Side-chain edits in a nanobody against an OB domain-containing protein

The target is an OB domain-containing protein: MVNEVKYQDFAYNIGKVVKIRGKVAKEIWQHMTTIINSHDNMEYFDMEENYQIVVYSKDLISRSGTVELTGELIKIEGKHKNPKSKIHDDFYEFQLIVDSWKEVEID

The starting binder is a nanobody, numbered sequentially along its chain: EVQLVESGGGLVQPGGSLTLSCAASGFTFRRYVMAWYRQAPGKKRELVAGINFNGITNYMDSVKGRFTISRDNAKNSVYLQMNSLRAEDTAVYYCARHNSGEPDEDSVDHWGQGTLVTVSS

This is the structural model for those sequences.
Amino acid sequence: MVNEVKYQDFAYNIGKVVKIRGKVAKEIWQHMTTIINSHDNMEYFDMEENYQIVVYSKDLISRSGTVELTGELIKIEGKHKNPKSKIHDDFYEFQLIVDSWKEVEID
Amino acid sequence: EVQLVESGGGLVQPGGSLTLSCAASGFTFRRYVMAWYRQAPGKKRELVAGINFNGITNYMDSVKGRFTISRDNAKNSVYLQMNSLRAEDTAVYYCARHNSGEPDEDSVDHWGQGTLVTVSS
Repeated sequence: MVNEVKYQDFAYNIGKVVKIRGKVAKEIWQHMTTIINSHDNMEYFDMEENYQIVVYSKDLISRSGTVELTGELIKIEGKHKNPKSKIHDDFYEFQLIVDSWKEVEID
Repeated sequence: EVQLVESGGGLVQPGGSLTLSCAASGFTFRRYVMAWYRQAPGKKRELVAGINFNGITNYMDSVKGRFTISRDNAKNSVYLQMNSLRAEDTAVYYCARHNSGEPDEDSVDHWGQGTLVTVSS
């Protein structure tokens, strides 16, 4: 079935449907973003252990409490914009395309 | 006010090491992509190394394996450990804050004052 994963395990779950827990962020960090045509709402999601990721959904989540998201884990990779740049490694982020979500009671 | 203050530059012999530091203030440091740039006399400023809030780094090819960028979010600081220094590393080094998820010079919204590194016999 679909398992809850922590940020540290994201690298092993790229392309899989996963569950994550956290809260819709109040403060936005400077993320890479992309366009997901079928999921055109973009929100920022605070996970435990001080990680924030971008999530894409069909309908805004917009909840103040703890939420469980189920969706496809994707990897967003940057490309050098300056063709004369000699950068060795590209930046990347892990983000989520949300299929469904529910509020959860934690405490 | 956003401030970025570099330190640690100086004169060093080829093969030597230096650690550069950048103390940040006036903003929520953890939220931003940070980088080191350098500018040698008569040359364009170039990205040396970048680091995001999740610890993902990149490096220009000529410094990969010799330089290490790191950050300490508790101290609002970015560091550049420079080892095996060469004459071509001589430059003014700048700390930079980006308003983007990638360290692209066009997305720099604040520069530090710079710290001079001179690699010479």

Every structure here, and every verdict on whether an edit helps, harms or preserves binding, comes from computation rather than measurement.

1. What happens if a small polar residue in the binder's CDR3 takes on a negative charge, as in S100D? The edit is predicted to impair binding. Ser100 only grazes the target's Gln30, and with aspartate there the binder cannot be placed reliably on the target. A carboxylate is costly to strip of water, which may matter so close to the interface, but there are no new contacts to test that idea against. The starting design remains the incumbent, the best design so far.

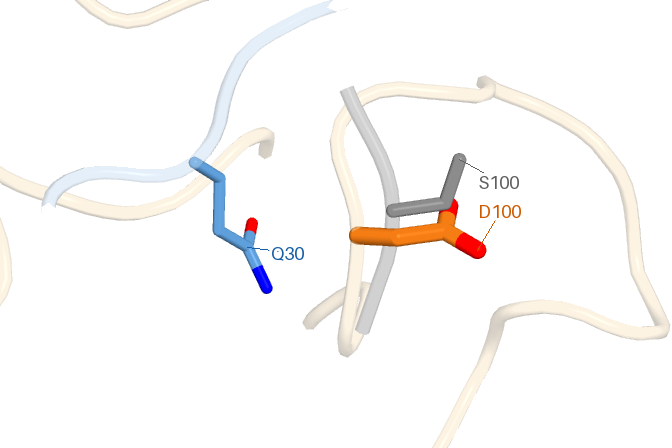
The binder's S100D edit is shown with the old side chain in gray, the new one in orange and the target's Gln30 in blue. Only one of the repeated predictions is pictured each time, with dashes for its possible hydrogen bonds; some don't hold up in repeat predictions, and the text doesn't count them.

2. How does the binder respond to F53L + G101S, which shrinks a CDR2 side chain and adds a small one in CDR3? Computed binding goes down sharply. In the incumbent, Phe53 lies against the target's Trp29, Gln30, His31 and Glu93, while Gly101 brushes its Gln30, His31, Met32 and Phe91. The variant yields no trustworthy model of the complex. Either losing the ring or crowding the glycine's position could be responsible, and neither edit is kept.

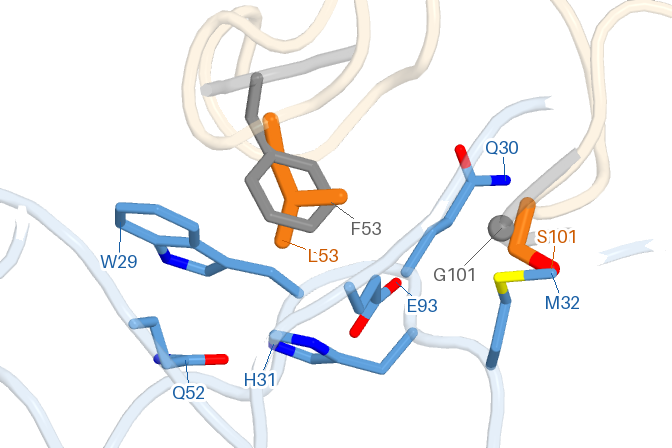
F53L + G101S is shown with the target's Trp29, Gln30, His31, Met32, Gln52 and Glu93.

3. What about two aromatic rings in CDR3, through N99F + G101F? This pair is predicted to impair binding severely. The binder's Asn99 makes only glancing contact with the target's Gln30, and Gly101 sits lightly against the same loop. With both rings added, no dependable bound arrangement emerges. A light contact need not mean there is a cavity to fill, and these rings may simply lack room. The incumbent stays.

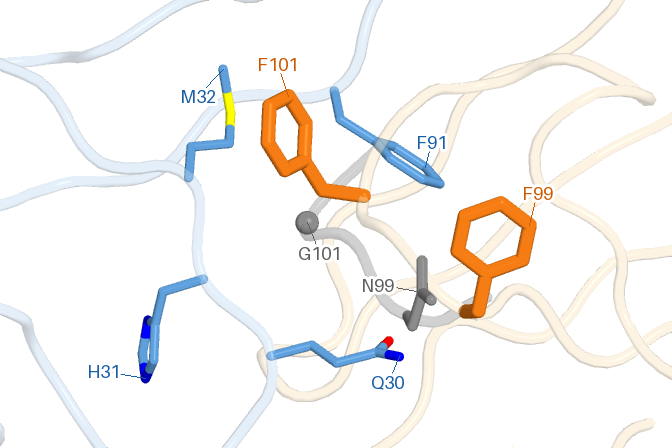
N99F + G101F appears beside the target's Gln30, His31, Met32 and Phe91.

4. How do smaller hydrophobic groups fare at the same positions, in N99L + G101A? Computed binding goes down, though by less than with the phenylalanines. The faint contacts around the target's Gln30 again give way to an uncertain placement, and the variant is dropped. Glycine can adopt backbone angles that even alanine finds difficult, so CDR3 may depend on that freedom, but the loss of the polar Asn99 is an equally open explanation.

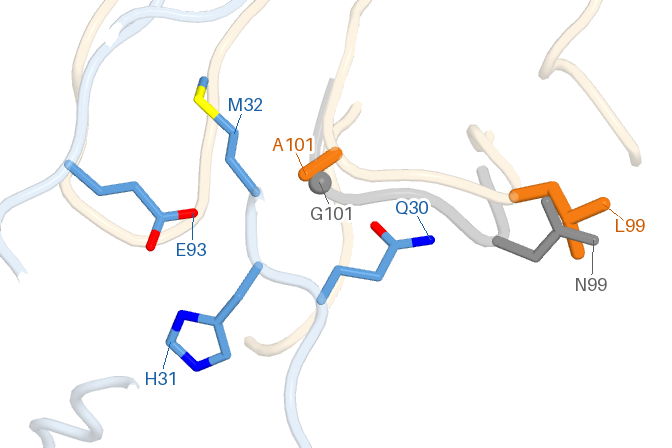
N99L + G101A is drawn with the target's Gln30, His31, Met32 and Glu93.

5. What follows when that leucine is paired with a positive charge in CDR2, as F53K + N99L? The result is a large fall in computed binding. The binder gives up the ring that rests against the target's Trp29 and His31. Lysine could in principle pair with the target's nearby Glu93, but the modelled complex is too uncertain to support such a bridge. N99L has now appeared in two unfavorable variants, though never alone, so its share is unknown. Both edits are left behind.

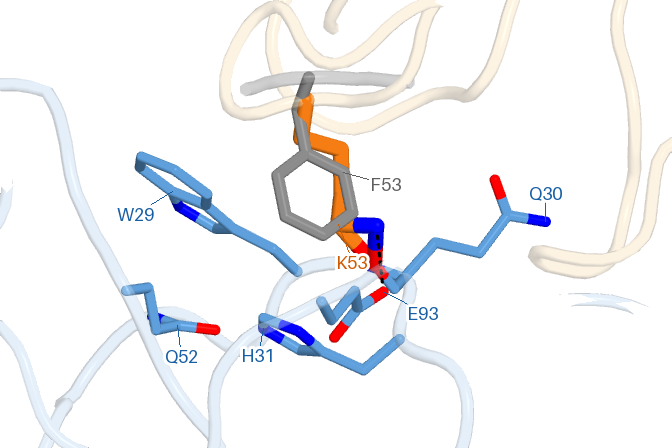
F53K is shown among the target's Trp29, Gln30, His31, Gln52 and Glu93.

6. What comes of trimming a CDR1 side chain while enlarging one in CDR2, with R30A + I51Y? Together they are predicted to impair binding. The binder's Arg30 leans on the target's Trp29 and Asn50 and hydrogen-bonds to the Asn50 backbone, whereas Ile51 scarcely reaches the target's Phe91. Alanine has neither arginine's reach nor its side-chain hydrogen-bond donors, which makes R30A a plausible cause. With two edits and no reliable structure, that remains an inference, and the incumbent holds.

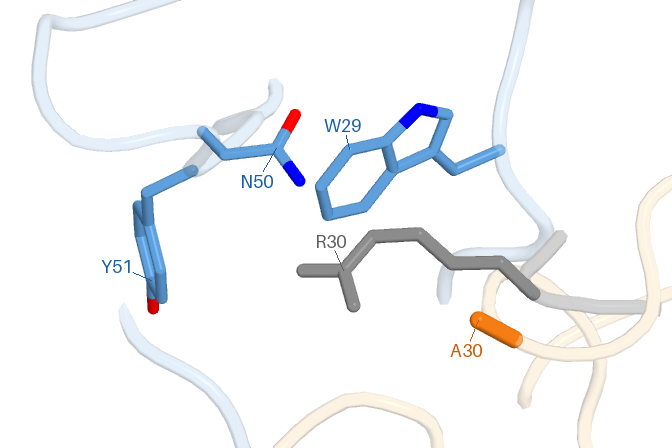
R30A is shown next to the target's Trp29, Asn50 and Tyr51.

7. What does more hydrophobic bulk in CDR1 and CDR3 do, in V33W + G101L? Computed binding goes down. The binder's Val33 already rests against the target's Phe91, and Gly101 skims that same ring. The variant finds no well-defined position on the target, perhaps because two enlarged side chains compete for limited space. Every variant that replaces Gly101 has fared worse, although each also carries a second edit. The starting design is still the incumbent.

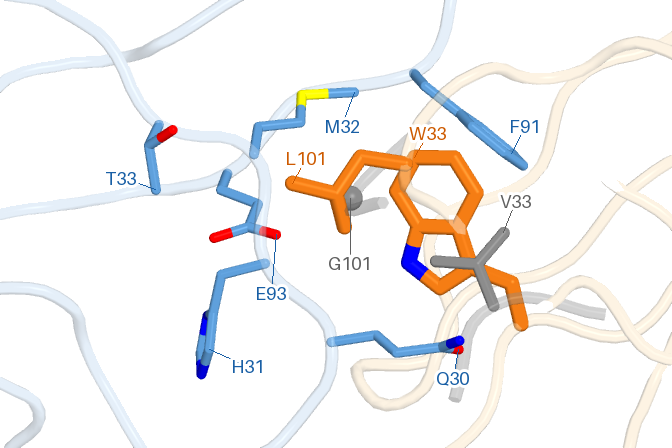
V33W + G101L appears with the target's Gln30, His31, Met32, Thr33, Phe91 and Glu93.

8. What if the CDR2 phenylalanine becomes proline, in F53P alone? This edit is predicted to improve binding greatly. Where Phe53 meets the target's Trp29, Gln30, His31 and Glu93, Pro53 keeps only Trp29, and the binder settles into a shifted position. Its Val33 and His98 now make backbone hydrogen bonds to the target's Gln30, and its Asn54 bonds to the backbone of the target's Gln52. A likely reading is that compact, rigid proline shapes CDR2 and lets the binder sit where these polar groups can pair. A residue can thus lose contacts of its own while the interface as a whole gains. F53P is carried forward in the new incumbent.

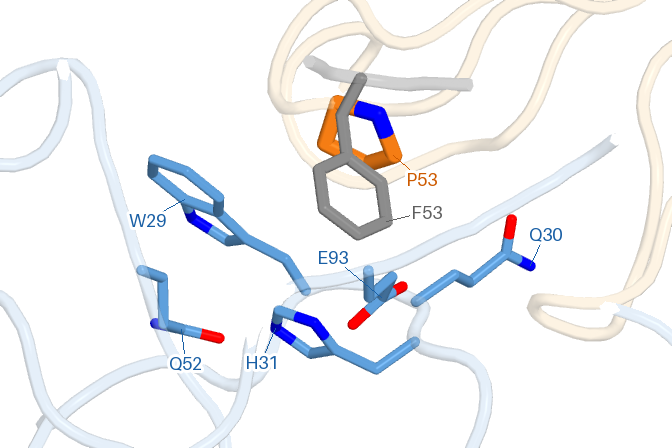
F53P is drawn with the target's Trp29, Gln30, His31, Gln52 and Glu93.

9. On this background, what is the effect of an aromatic side chain in CDR1, R31W? Computed binding stays about the same. The binder's Arg31 lies against the target's Trp29 and shares a backbone-to-backbone hydrogen bond with its Gln30. Trp31 preserves both and adds contact with the target's Glu27. A main-chain bond needs no particular side chain, which may explain the tolerance. The added contact brings no clear benefit, and the edit is not adopted.

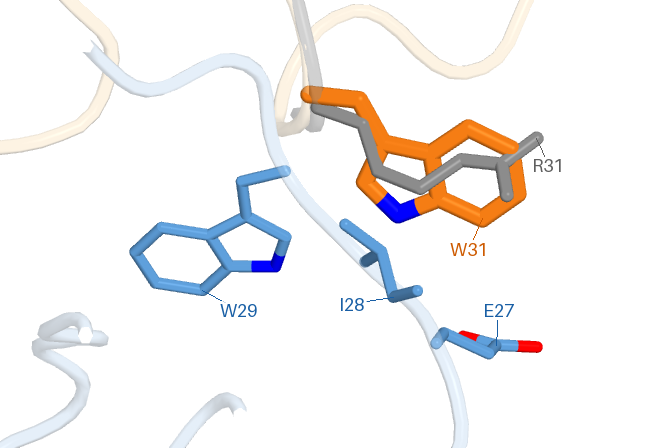
R31W is shown beside the target's Glu27, Ile28 and Trp29.

10. How does a flexible hydrophobic residue compare with the proline, in P53M? It is predicted to impair binding. Met53 reaches beyond the target's Trp29 to Gln30 and His31, while the binder's Arg31 gains a salt bridge to the target's Glu27 and Asn54 meets the target's Tyr7. However, the binder loses the hydrogen bonds from Arg30 to the target's Asn50 backbone and from the Val33 backbone to Gln30, along with Asn58's packing against the target's Asp90. Extra contact at position 53 seems to be worth less than the seating that proline allows, so Pro53 stays.

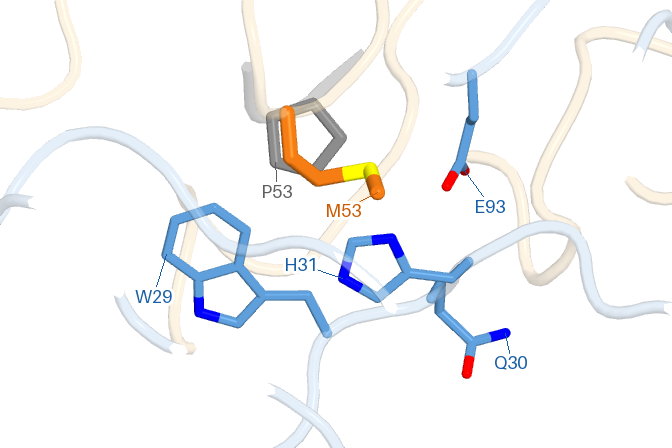
P53M appears with the target's Trp29, Gln30, His31 and Glu93.

11. What happens when tyrosine returns to position 51 and CDR3 loses a charge, in I51Y + E102L? Predicted binding is essentially unchanged. Tyr51, like the isoleucine, hardly reaches the target's Phe91. Leu102 keeps the glutamate's contact with the target's Met32 and extends to its Gly78 and Phe91, without an evident net gain. Tolerance of Tyr51 here casts some suspicion on R30A in the sixth variant, although both the background and the partner edit differ. The incumbent is retained.

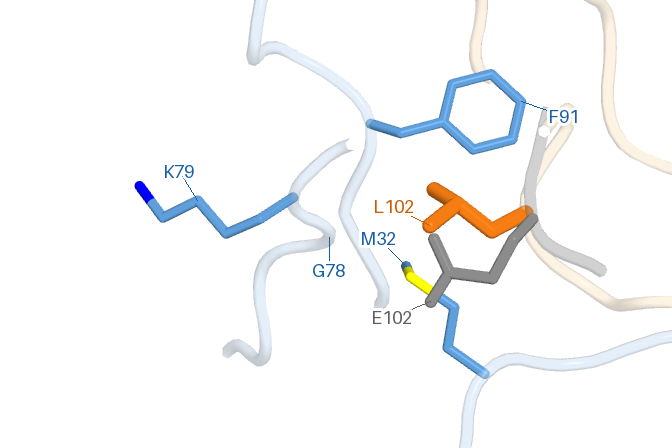
E102L is shown with the target's Met32, Gly78, Lys79 and Phe91.

12. What does a longer, acidic side chain do next to the proline, in N54E? Computed binding drops steeply. The binder's Asn54 sits against the target's Tyr51 and hydrogen-bonds to the backbone of its Gln52. Glu54 touches the target's Tyr7, Trp29 and Tyr51 but loses that bond. Glutamate cannot donate a hydrogen bond as the amide can, and its charge is probably poorly accommodated among aromatic rings. Gains elsewhere do not compensate, although the binder's Arg31 bridges to Glu27, Ile56 meets Phe91 and Asn58 meets Ile87 on the target. Asn54 is kept.

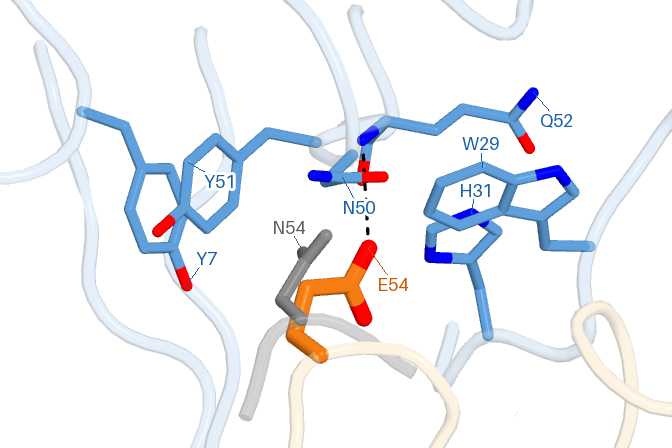
N54E is drawn among the target's Tyr7, Trp29, His31, Asn50, Tyr51 and Gln52.

13. How do branched hydrophobic residues in CDR1 and CDR3 fare, in R31I + P103L? The pair is predicted to improve binding. Ile31 retains the contact with the target's Trp29 and the backbone bond to Gln30, and also reaches Glu27. Leu103 lies against the target's Phe91, as the proline does. Elsewhere, the binder's Asn54 gains contact with Trp29, while its Asn58 loses packing against the target's Asp90. A better nonpolar fit to Trp29 or Phe91 is plausible, but neither edit can be credited alone. Both join F53P in the incumbent.

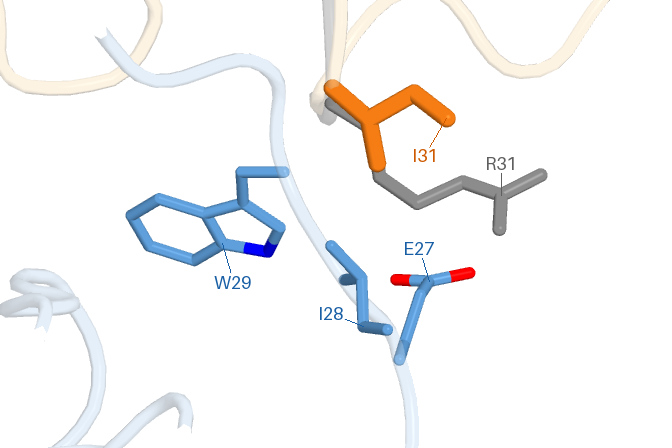
R31I is shown next to the target's Glu27, Ile28 and Trp29.

14. What results from shortening two CDR2 side chains, with I56V + N58G? Computed binding goes up. Ile56 rests on the target's Tyr92, whereas Val56 rests on its Phe91. Asn58 hydrogen-bonds to the target's Asp90 and lies against Phe91, while Gly58 merely skims Ile87 and Phe91. The binder's Arg30 also loses its bond to the target's Asn50 backbone. These contacts do not explain the gain, though smaller residues may let the target's Phe91 loop fit more comfortably. The two edits are carried forward together.

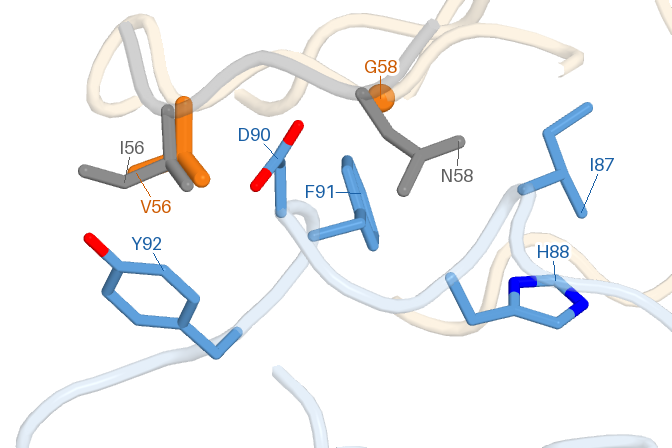
I56V + N58G appears with the target's Ile87, His88, Asp90, Phe91 and Tyr92.

15. What if position 53 loses its ring and position 103 gains a charge, in P53G + L103D? This variant is predicted to impair binding. Gly53 retains only a trace of proline's contact with the target's Trp29, and Asp103 leaves the target's Phe91 for a slight touch on His88. The binder's Asn52 also loses Phe91, and its Glu102 loses a hydrogen bond to the target's Lys79 backbone. New contacts from Asn54 and Val56 to the target's Tyr7 and Tyr92, respectively, do not make up the difference. A looser CDR2 or poorer cover for Phe91 could each contribute, and the incumbent stands.

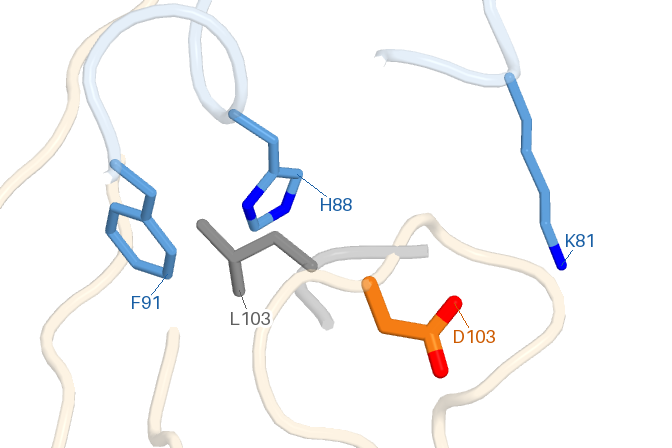
L103D is shown with the target's Lys81, His88 and Phe91.

16. How does an aromatic residue serve in place of that CDR3 glutamate, in E102Y? Computed binding holds roughly level. Glu102's hydrogen bond to the target's Lys79 backbone is exchanged for one from Tyr102 to the target's Thr33 backbone, and the tyrosine also lies against its Met32, Gly78 and Lys81. As with leucine at this position, broader contact brings no clear advantage, perhaps because the gains and losses balance. The edit is not kept.

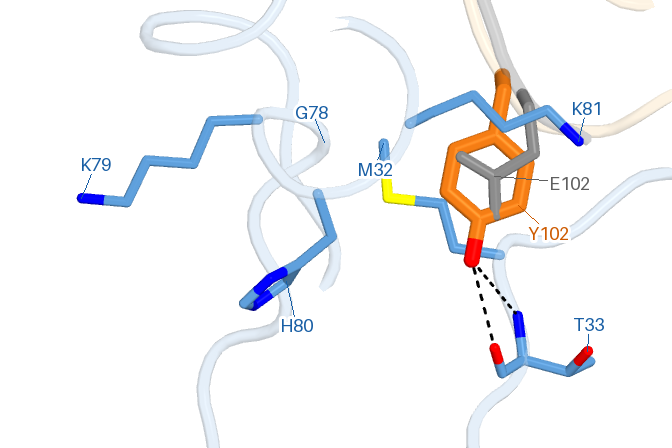
E102Y is drawn with the target's Met32, Thr33, Gly78, Lys79, His80 and Lys81.

The best design overall carries R31I + F53P + I56V + N58G + P103L. Its interface is modelled with confidence, and its predicted binding is far better than that of the start.

Its sequence is: EVQLVESGGGLVQPGGSLTLSCAASGFTFRIYVMAWYRQAPGKKRELVAGINPNGVTGYMDSVKGRFTISRDNAKNSVYLQMNSLRAEDTAVYYCARHNSGELDEDSVDHWGQGTLVTVSS

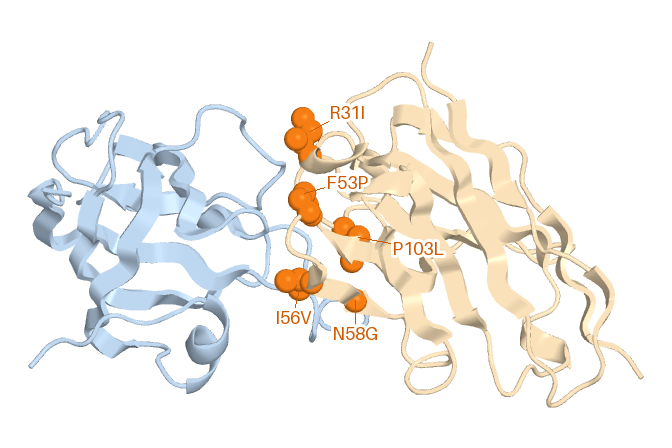
The whole final complex is shown with the target in pale blue, the binder in pale orange and the side chains that differ from the start as orange spheres.

What, then, does this target want from a binder? Around the target's Trp29 and Gln30, the predictions favor backbone hydrogen bonds supported by side-chain packing. The binder's Ile31, Val33 and His98 bond to Gln30 through their main chains, Tyr32 lies against it, and Arg30, Ile31, Pro53 and Asn54 gather around Trp29. The clearest preferences are a compact, rigid proline at position 53 and a short, neutral amide at 54 that can bond to the target's Gln52 backbone.

Around the target's Phe91, the predictions favor uncharged side chains of modest size: the binder's Asn52, Val56 and Leu103, with glycine at 58, although the edits here were tested only in pairs. The framework contributes as well, with Leu47 against the target's Ile87, Asp61 against its Lys86 and Lys64 in a salt bridge with its Asp90.

Binder positions 31 and 102 accept quite different side chains. The predictions argue against phenylalanine or methionine at 53 and against glutamate at 54 or aspartate at 100. Less certainly, since the evidence comes from paired edits, they disfavor aspartate at 103, hydrophobic residues at 99, extra bulk at 33, and replacing Arg30 or Gly101. Above all, they favor side chains that let the binder sit well against the target, even when those side chains touch less of it.